# Editing a nanobody against a bacterial DUF6985 protein

The starting design was a 113-residue nanobody (VHH) modelled against a bacterial DUF6985 domain-containing protein, possibly just one domain of it.

Target: MNKQKINVWGRDFELDVVYDCYEGEEVLSTQREALERFLTMPILISDSKKAVENYCLNRNSDEIGAQSVENIFKYVIPKSLYIQRTADDSRVVALMCAYKFDVDNGIAVVFKNERFDRVGTQNIIL

Starting design: DVQLQASGGGSVQAGGSLRLSCVASQNIFSIIFSGWYRQVPGSQRERVALIWPTSTDYAGSVEGRFTISRDNAKNSIYLQMNNLKPEDSAVYYCRAYDRGNYWGQGTQVTVSS

Predicted starting complex, target first:
């Protein structure tokens, strides 16, 4: 069981750590480095909160019924950290979340080379 | 814990058809992301087709020629490949993602001109 305690937007979660790793192969050194650096930089997650709130409001403002998100965890629940396998030495980590208004697709919050990259459905990183 | 077994590859002339199958050791395909990827030597596995409970998605290079489907009674997903081209030659892998990331063994598809 590979789990990590992480503070996400002010609340502690125990998240699964999921590497994209081919069968019979080892996790790449760049993937191990991606996780290591990500875990030392909690500011990345905290700074992503506004982008995720905006994503929710842009897609589901009618269901939210407000101009702002008062409690993000009413809509978005972090589940895992996904560590992408890359060919170009980039370090890509995604916070994979359940999303109240899109149970099938969820939300992925993507960080690349220790910078916020984008928010989208989980398939954007899979 | 989840085992995926891909099969159905083979050799075919350009313009031909093949159907790939992926069987899971547990009944998982009804509720998760799954799909088919392909790989030529020296490259990353590239996305070919995805399926999840209510949607499918295809790489542009295969759209209109390939169809992904699911049979939950058989714990299986399939890739129907029509009008095959030499550039479709690759090892094809099935994948499932949920709380973990699972890859099947590859099945070789070779399309000769």
């Amino acid at each position: 069981m590979n789990k990590q305690k992480i503070n996400v937007w002010g609340r502690d979660f125990e998240l699964d750590v999921v590497y994209d790793c081919y069968e019979g192969e080892e996790v790449l050194s760049t993937q191990r480095e991606a996780l290591e650096r990500f875990l030392t930089m909690p500011i990345l997650i905290s700074d992503s909160k506004k982008a995720v709130e905006n994503y929710c409001l842009n897609r589901n403002s009618d269901e939210i019924g407000a101009q702002s998100v008062e409690n993000i965890f009413k809509y978005v629940i972090p589940k895992s950290l996904y560590i992408q396998r890359t060919a170009d030495d980039s370090r890509v980590v995604a916070l994979m979340c359940a999303y109240k208004f899109d149970v099938d697709n969820g939300i992925a919050v993507v960080f690349k080379n220790e910078r916020f990259d984008r928010v989208g459905t989980q398939n954007i990183i899979l | 814990d989840v085992q995926l077994q891909a099969s159905g590859g083979g050799s075919v002339q350009a313009g031909g058809s093949l159907r790939l199958s992926c069987v899971a050791s547990q009944n998982i395909f009804s509720i998760i992301f799954s799909g088919w990827y392909r790989q030529v030597p020296g490259s990353q596995r590239e996305r070919v087709a995805l399926i999840w409970p209510t949607s499918t998605d295809y790489a542009g290079s295969v759209e209109g020629r390939f169809t992904i489907s699911r049979d939950n009674a058989k714990n299986s997903i399939y890739l129907q490949m029509n009008n095959l081209k030499p550039e479709d030659s690759a090892v094809y892998y099935c994948r499932a993602y949920d709380r973990g990331n699972y890859w099947g063994q590859g099945t070789q598809v070779t399309v000769s001109s």

All structures and effects on binding here came from computation, with no experiment behind them. Numbering runs sequentially along each chain rather than following an antibody scheme.

The binder's CDR3 lay over target strand residues V18, S80, Y82 and M96 and the loop residue D20. CDR2 met the loop carrying target D104 and N105, while F33 in CDR1 rested against the helical Q122 and N123 and the terminal L126. Framework residues also reached the target, including at Y22 and A87. Each trial was compared with the parent sequence, the best design up to that point.

## Trial 1: N101W

The N101W variant was dropped, as it was predicted to bind far worse. N101 in CDR3 had hydrogen-bonded to target D20, and with tryptophan the complex could not be placed reliably. The large indole may have been hard to fit beside the aspartate.

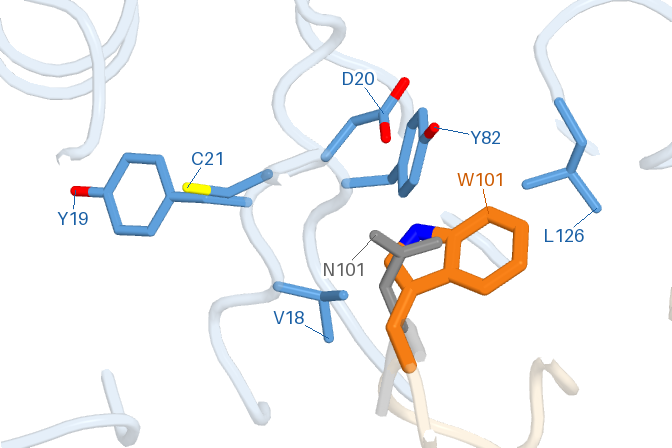
N101W near target V18, Y19, D20 and Y82, with the old side chain gray, the new one orange and target residues blue. The close-ups each come from a single predicted structure, whose polar contacts are dashed; the text goes by what most predictions agree on, which may be fewer bonds.

## Trial 2: P53R

Predicted binding after P53R was stronger. The CDR2 proline had only rested against target D104. Arginine kept that contact and added a salt bridge, so pairing with the aspartate's negative charge probably explained the gain. P53R was carried forward.

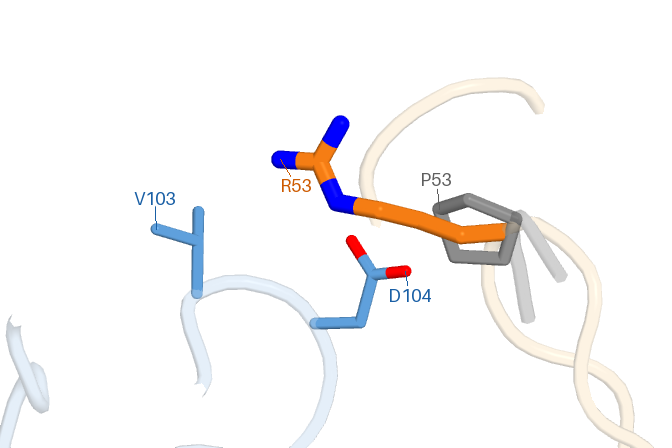
P53R beside target V103 and D104.

## Trial 3: R99K

R99K left computed binding about level with the parent sequence. Arginine and lysine alike only grazed target D16 and V18, so this CDR3 swap had little to alter. R99 stayed.

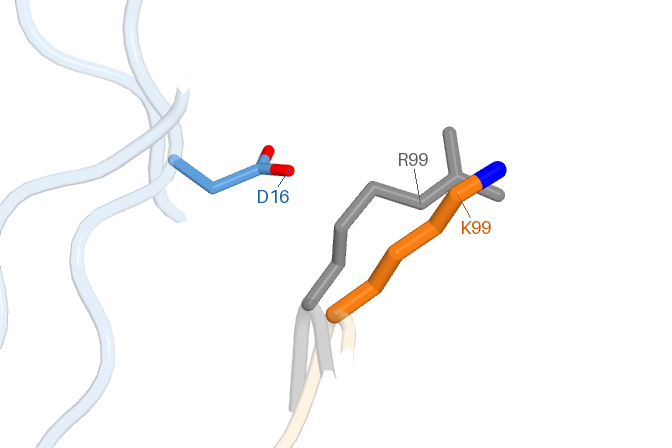
R99K near target D16.

## Trial 4: N101S

The N101S variant brought neither gain nor loss in predicted binding and was set aside. Serine's hydroxyl took over the hydrogen bond to target D20, suggesting that a smaller donor sufficed. Binder Y97 lost its contact with target V18 at no evident cost.

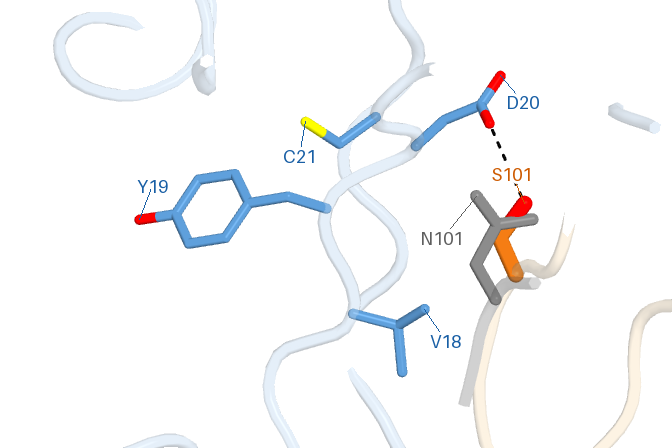
N101S beside target V18, Y19, D20 and C21.

## Trial 5: I32K

Binding after I32K was modelled as stronger. The CDR1 isoleucine had made no consistent contact, whereas lysine hydrogen-bonded to target Q122. Its long, flexible chain apparently brought a polar group within reach, and its charge may have suited nearby target D104. I32K joined P53R in the parent sequence.

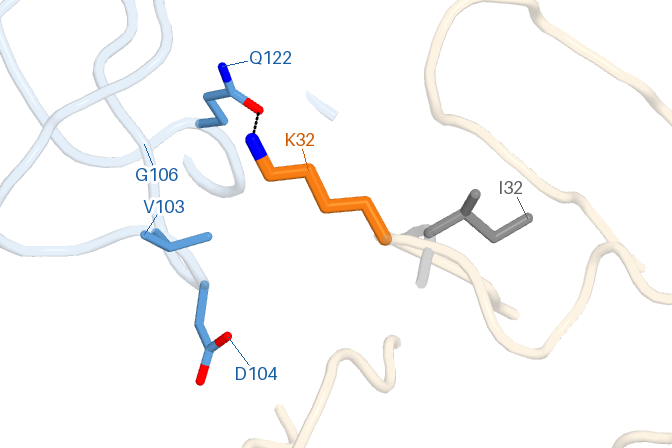
I32K with target V103, D104, G106 and Q122.

## Trial 6: R95Q

R95Q was a large predicted regression and was rejected. R95 in CDR3 had formed a salt bridge with target D20 and a hydrogen bond with target Y82. Glutamine can donate hydrogen bonds but has no charge, and the variant found no dependable binding position.

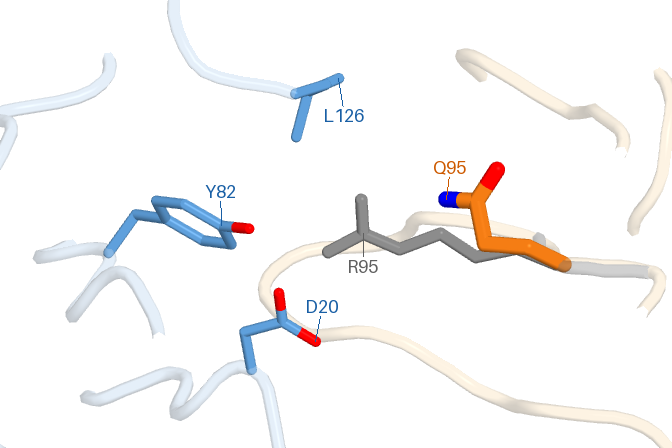
R95Q, laid onto the earlier design's pose, with target D20, Y82 and L126.

## Trial 7: R95N

The R95N variant was also discarded, with far weaker binding expected. Asparagine is neutral and shorter still, and the placement on the target was again uncertain. Both amides pointed to a need for charge, reach or both opposite target D20.

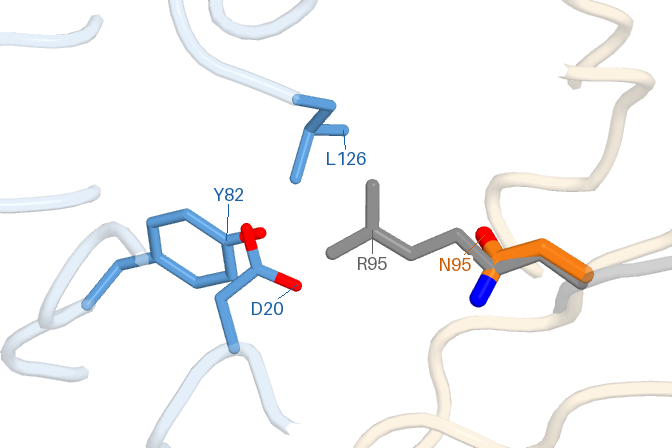
R95N with target D20, Y82 and L126.

## Trial 8: F33L

Predicted binding after F33L was weaker, so F33 was retained. Leucine still touched target N123 and L126 but no longer reached Q122, probably because it covered less surface than the flat ring. Elsewhere, binder R95 gained contact with target L126, and binder Q44 lost a hydrogen bond to target Y22.

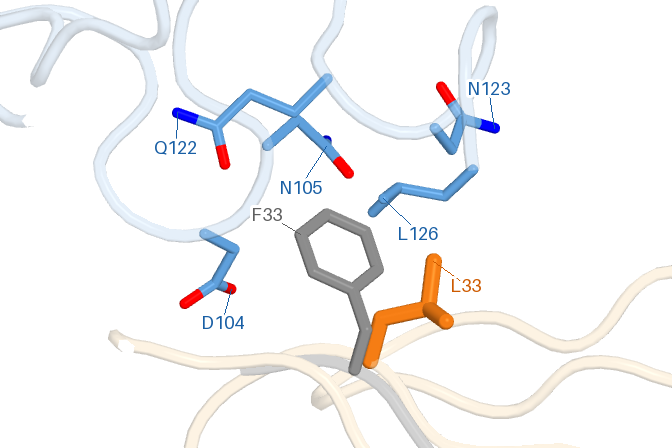
F33L among target D104, N105, Q122, N123 and L126.

## Trial 9: W52K

W52K made no clear predicted difference and was not kept. The CDR2 tryptophan had hydrogen-bonded to target N105 and leaned on N123, while lysine bonded to both and touched D104. Binder T54 and S55 also gained hydrogen bonds to D104. Losses may have offset these gains: binder L50 no longer packed against target N123, nor R53 against D104, and Q44 lost its bond to target Y22.

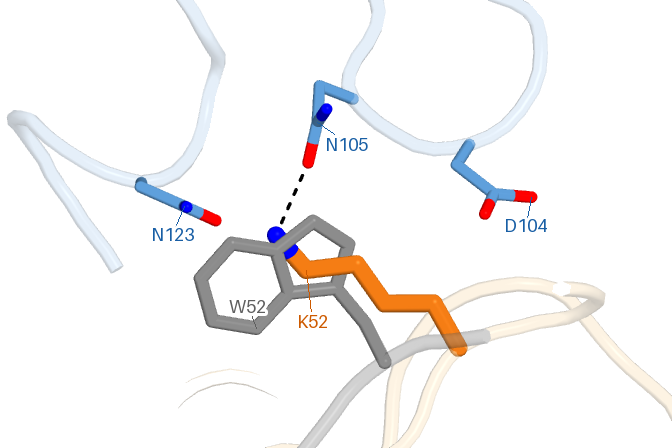
W52K with target D104, N105 and N123.

## Trial 10: T54R

The T54R variant was computed to bind about as well as the parent sequence, and T54 stayed. Neither threonine nor arginine held a lasting target contact in this comparison. A positive charge in CDR2 evidently offered little unless it engaged a partner.

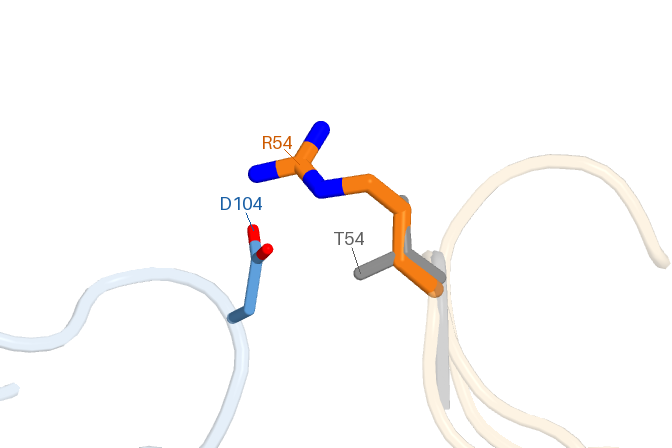
T54R near target D104.

## Trial 11: Y97A

Modelled binding after Y97A was far weaker, and the edit was dropped. The CDR3 tyrosine had lain against target Y82, M96 and L126, of which alanine reached only L126. Binder R47 also lost its hydrogen bond to the L126 backbone. Removing the ring probably left this largely hydrophobic patch poorly covered.

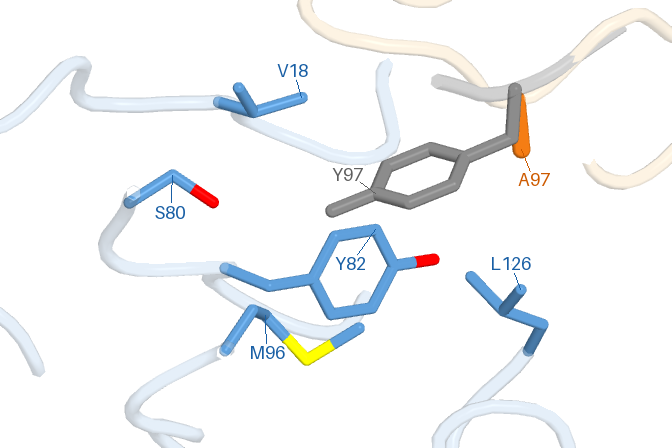
Y97A facing target V18, S80, Y82, M96 and L126.

## Trial 12: W52S

W52S was a predicted improvement on the parent sequence and was carried forward. Serine kept the hydrogen bond to target N105 while giving up tryptophan's contact with N123. Binder F33 now touched N105, T54 bonded to target D104, and Q44 exchanged its bond to target Y22 for one to the A87 backbone. The small side chain may have let its neighbours settle closer without the packing losses seen with lysine.

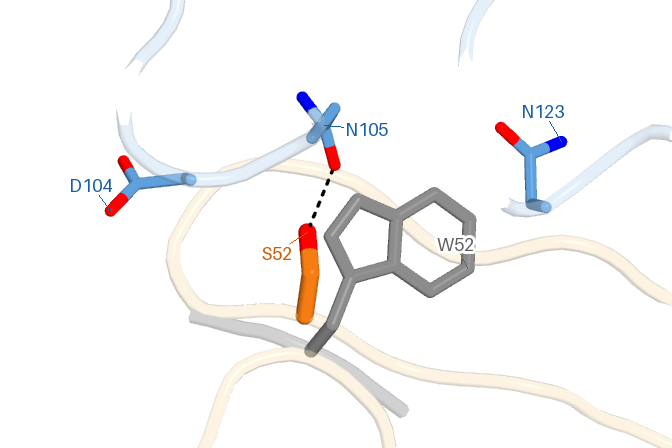
W52S with target D104, N105 and N123.

## Trial 13: N101F

The N101F variant was about even in predicted binding, so N101 remained. Phenylalanine traded the hydrogen bond to target D20 for packing along V18, Y19 and D20. Binder W103 moved its bond from D20 to the target C21 backbone, and R45 gained a backbone bond to target Y22. The position could therefore accept a ring. The contacts did not settle why tryptophan, tried on an earlier parent sequence, had fared so differently.

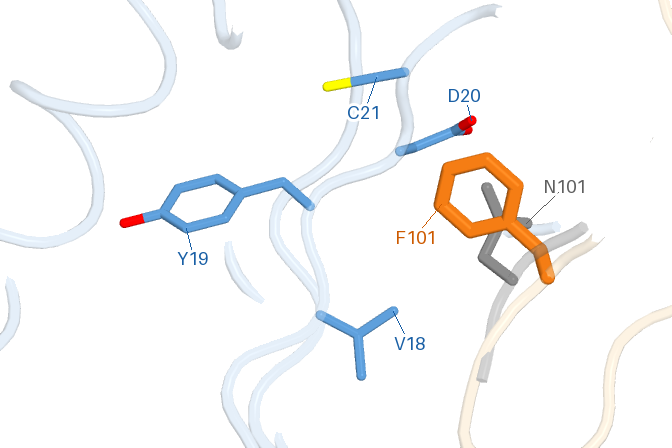
N101F along target V18, Y19, D20 and C21.

## Trial 14: R99V

Computed binding after R99V was essentially the same, and the edit was left out. Arginine had brushed target M1 and V18, and valine brushed D16 and V18. Binder Q44 lost its bond to the target A87 backbone. Neither length nor charge seemed important at position 99.

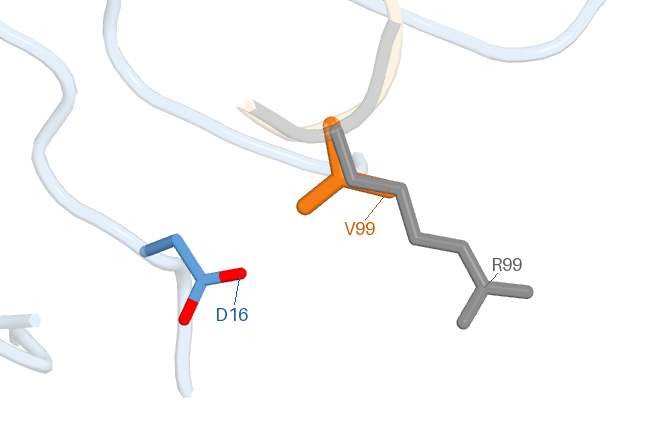
R99V near target D16.

## Trial 15: F33L

F33L, now on the parent sequence carrying S52, was a large predicted regression and was rejected. Leucine lost target N105 as well as Q122. Binder T54 lost packing against target D104, while S55 and Q44 lost hydrogen bonds to target N105 and the A87 backbone, respectively. The penalty exceeded that in trial 8, perhaps because the ring had become more important once W52 was gone.

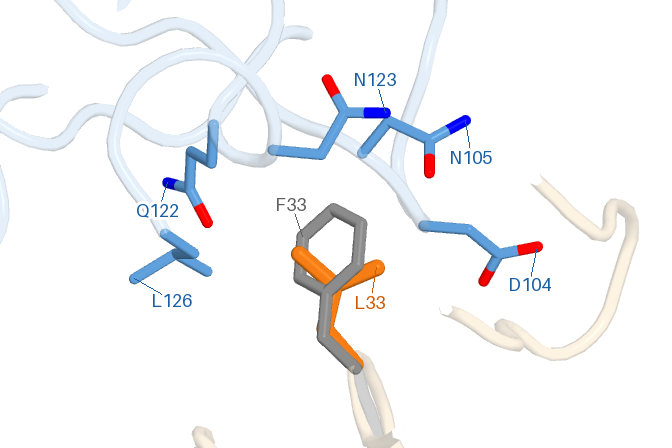
F33L with target D104, N105, Q122, N123 and L126.

## Trial 16: R99K

The R99K variant, repeated on the newer parent sequence, showed no predicted gain or loss and was not adopted. Lysine only skimmed target V18, where arginine had skimmed M1 too. A new backbone hydrogen bond from binder R45 to target Y22 brought no evident benefit.

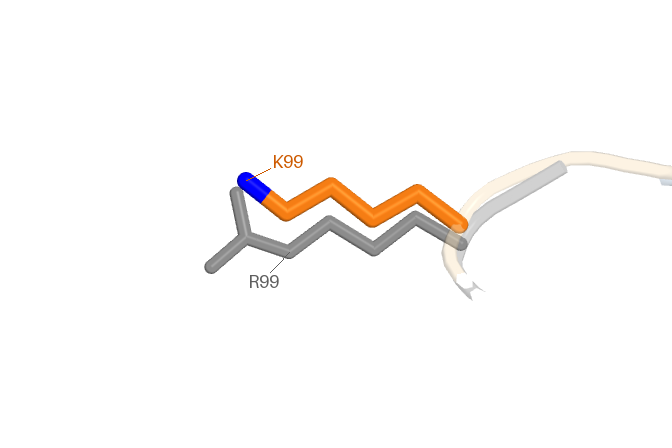
R99K, with no target residue close enough to be drawn.

## Trial 17: R95K

Binding after R95K was predicted to be about the same, so R95 stayed. Lysine preserved both the salt bridge to target D20 and the hydrogen bond to target Y82. Binder Q44 switched from the target's A87 backbone to Y22 and R85, and R45 gained a backbone bond to Y22. Set against the amide variants, this suggested that a long, positive side chain mattered more than arginine itself.

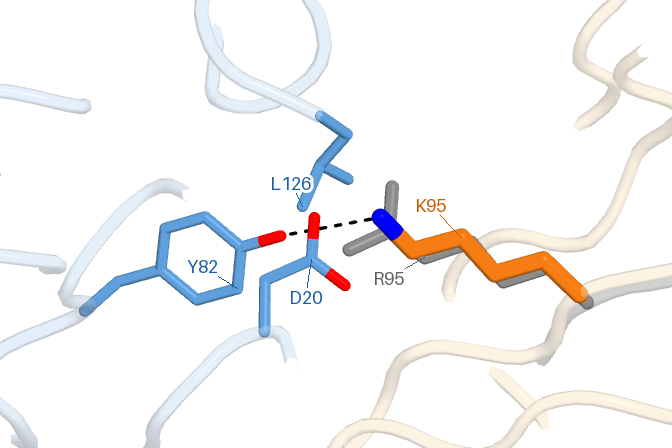
R95K with target D20, Y82 and L126.

## The resulting design

The best design overall combined P53R, I32K and W52S. It was predicted to bind far better than the start, with a confidently modelled interface.

Final design: DVQLQASGGGSVQAGGSLRLSCVASQNIFSIKFSGWYRQVPGSQRERVALISRTSTDYAGSVEGRFTISRDNAKNSIYLQMNNLKPEDSAVYYCRAYDRGNYWGQGTQVTVSS

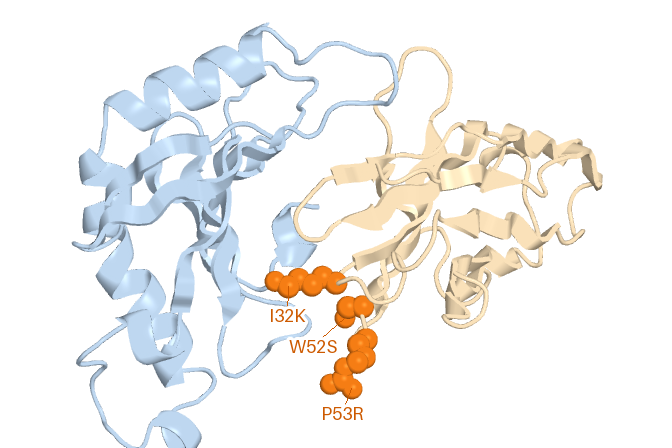
The whole final complex, target pale blue and binder pale orange, with the side chains that differ from the start as orange spheres.

In this complex, binder K32 lay against target D104 rather than bonding to Q122, so its benefit could not be pinned on that bond alone.

## What this target wants from a binder

The predictions favored a long, positive side chain at binder position 95, arginine or lysine, paired with target D20 and bonded to Y82. They also favored keeping the aromatic rings of binder Y97, over target Y82, M96 and L126, and binder F33, against target N105, Q122, N123 and L126.

Around target D104 and N105, the models preferred arginine at binder position 53 for a salt bridge, lysine at 32, and a small hydrogen-bonding serine at 52. Binder position 99 tolerated each replacement tried, 101 accepted serine or phenylalanine, and arginine at 54 added nothing.

The edits to avoid, by these predictions, were neutral amides at binder position 95, alanine at 97, leucine at 33 and tryptophan at 101.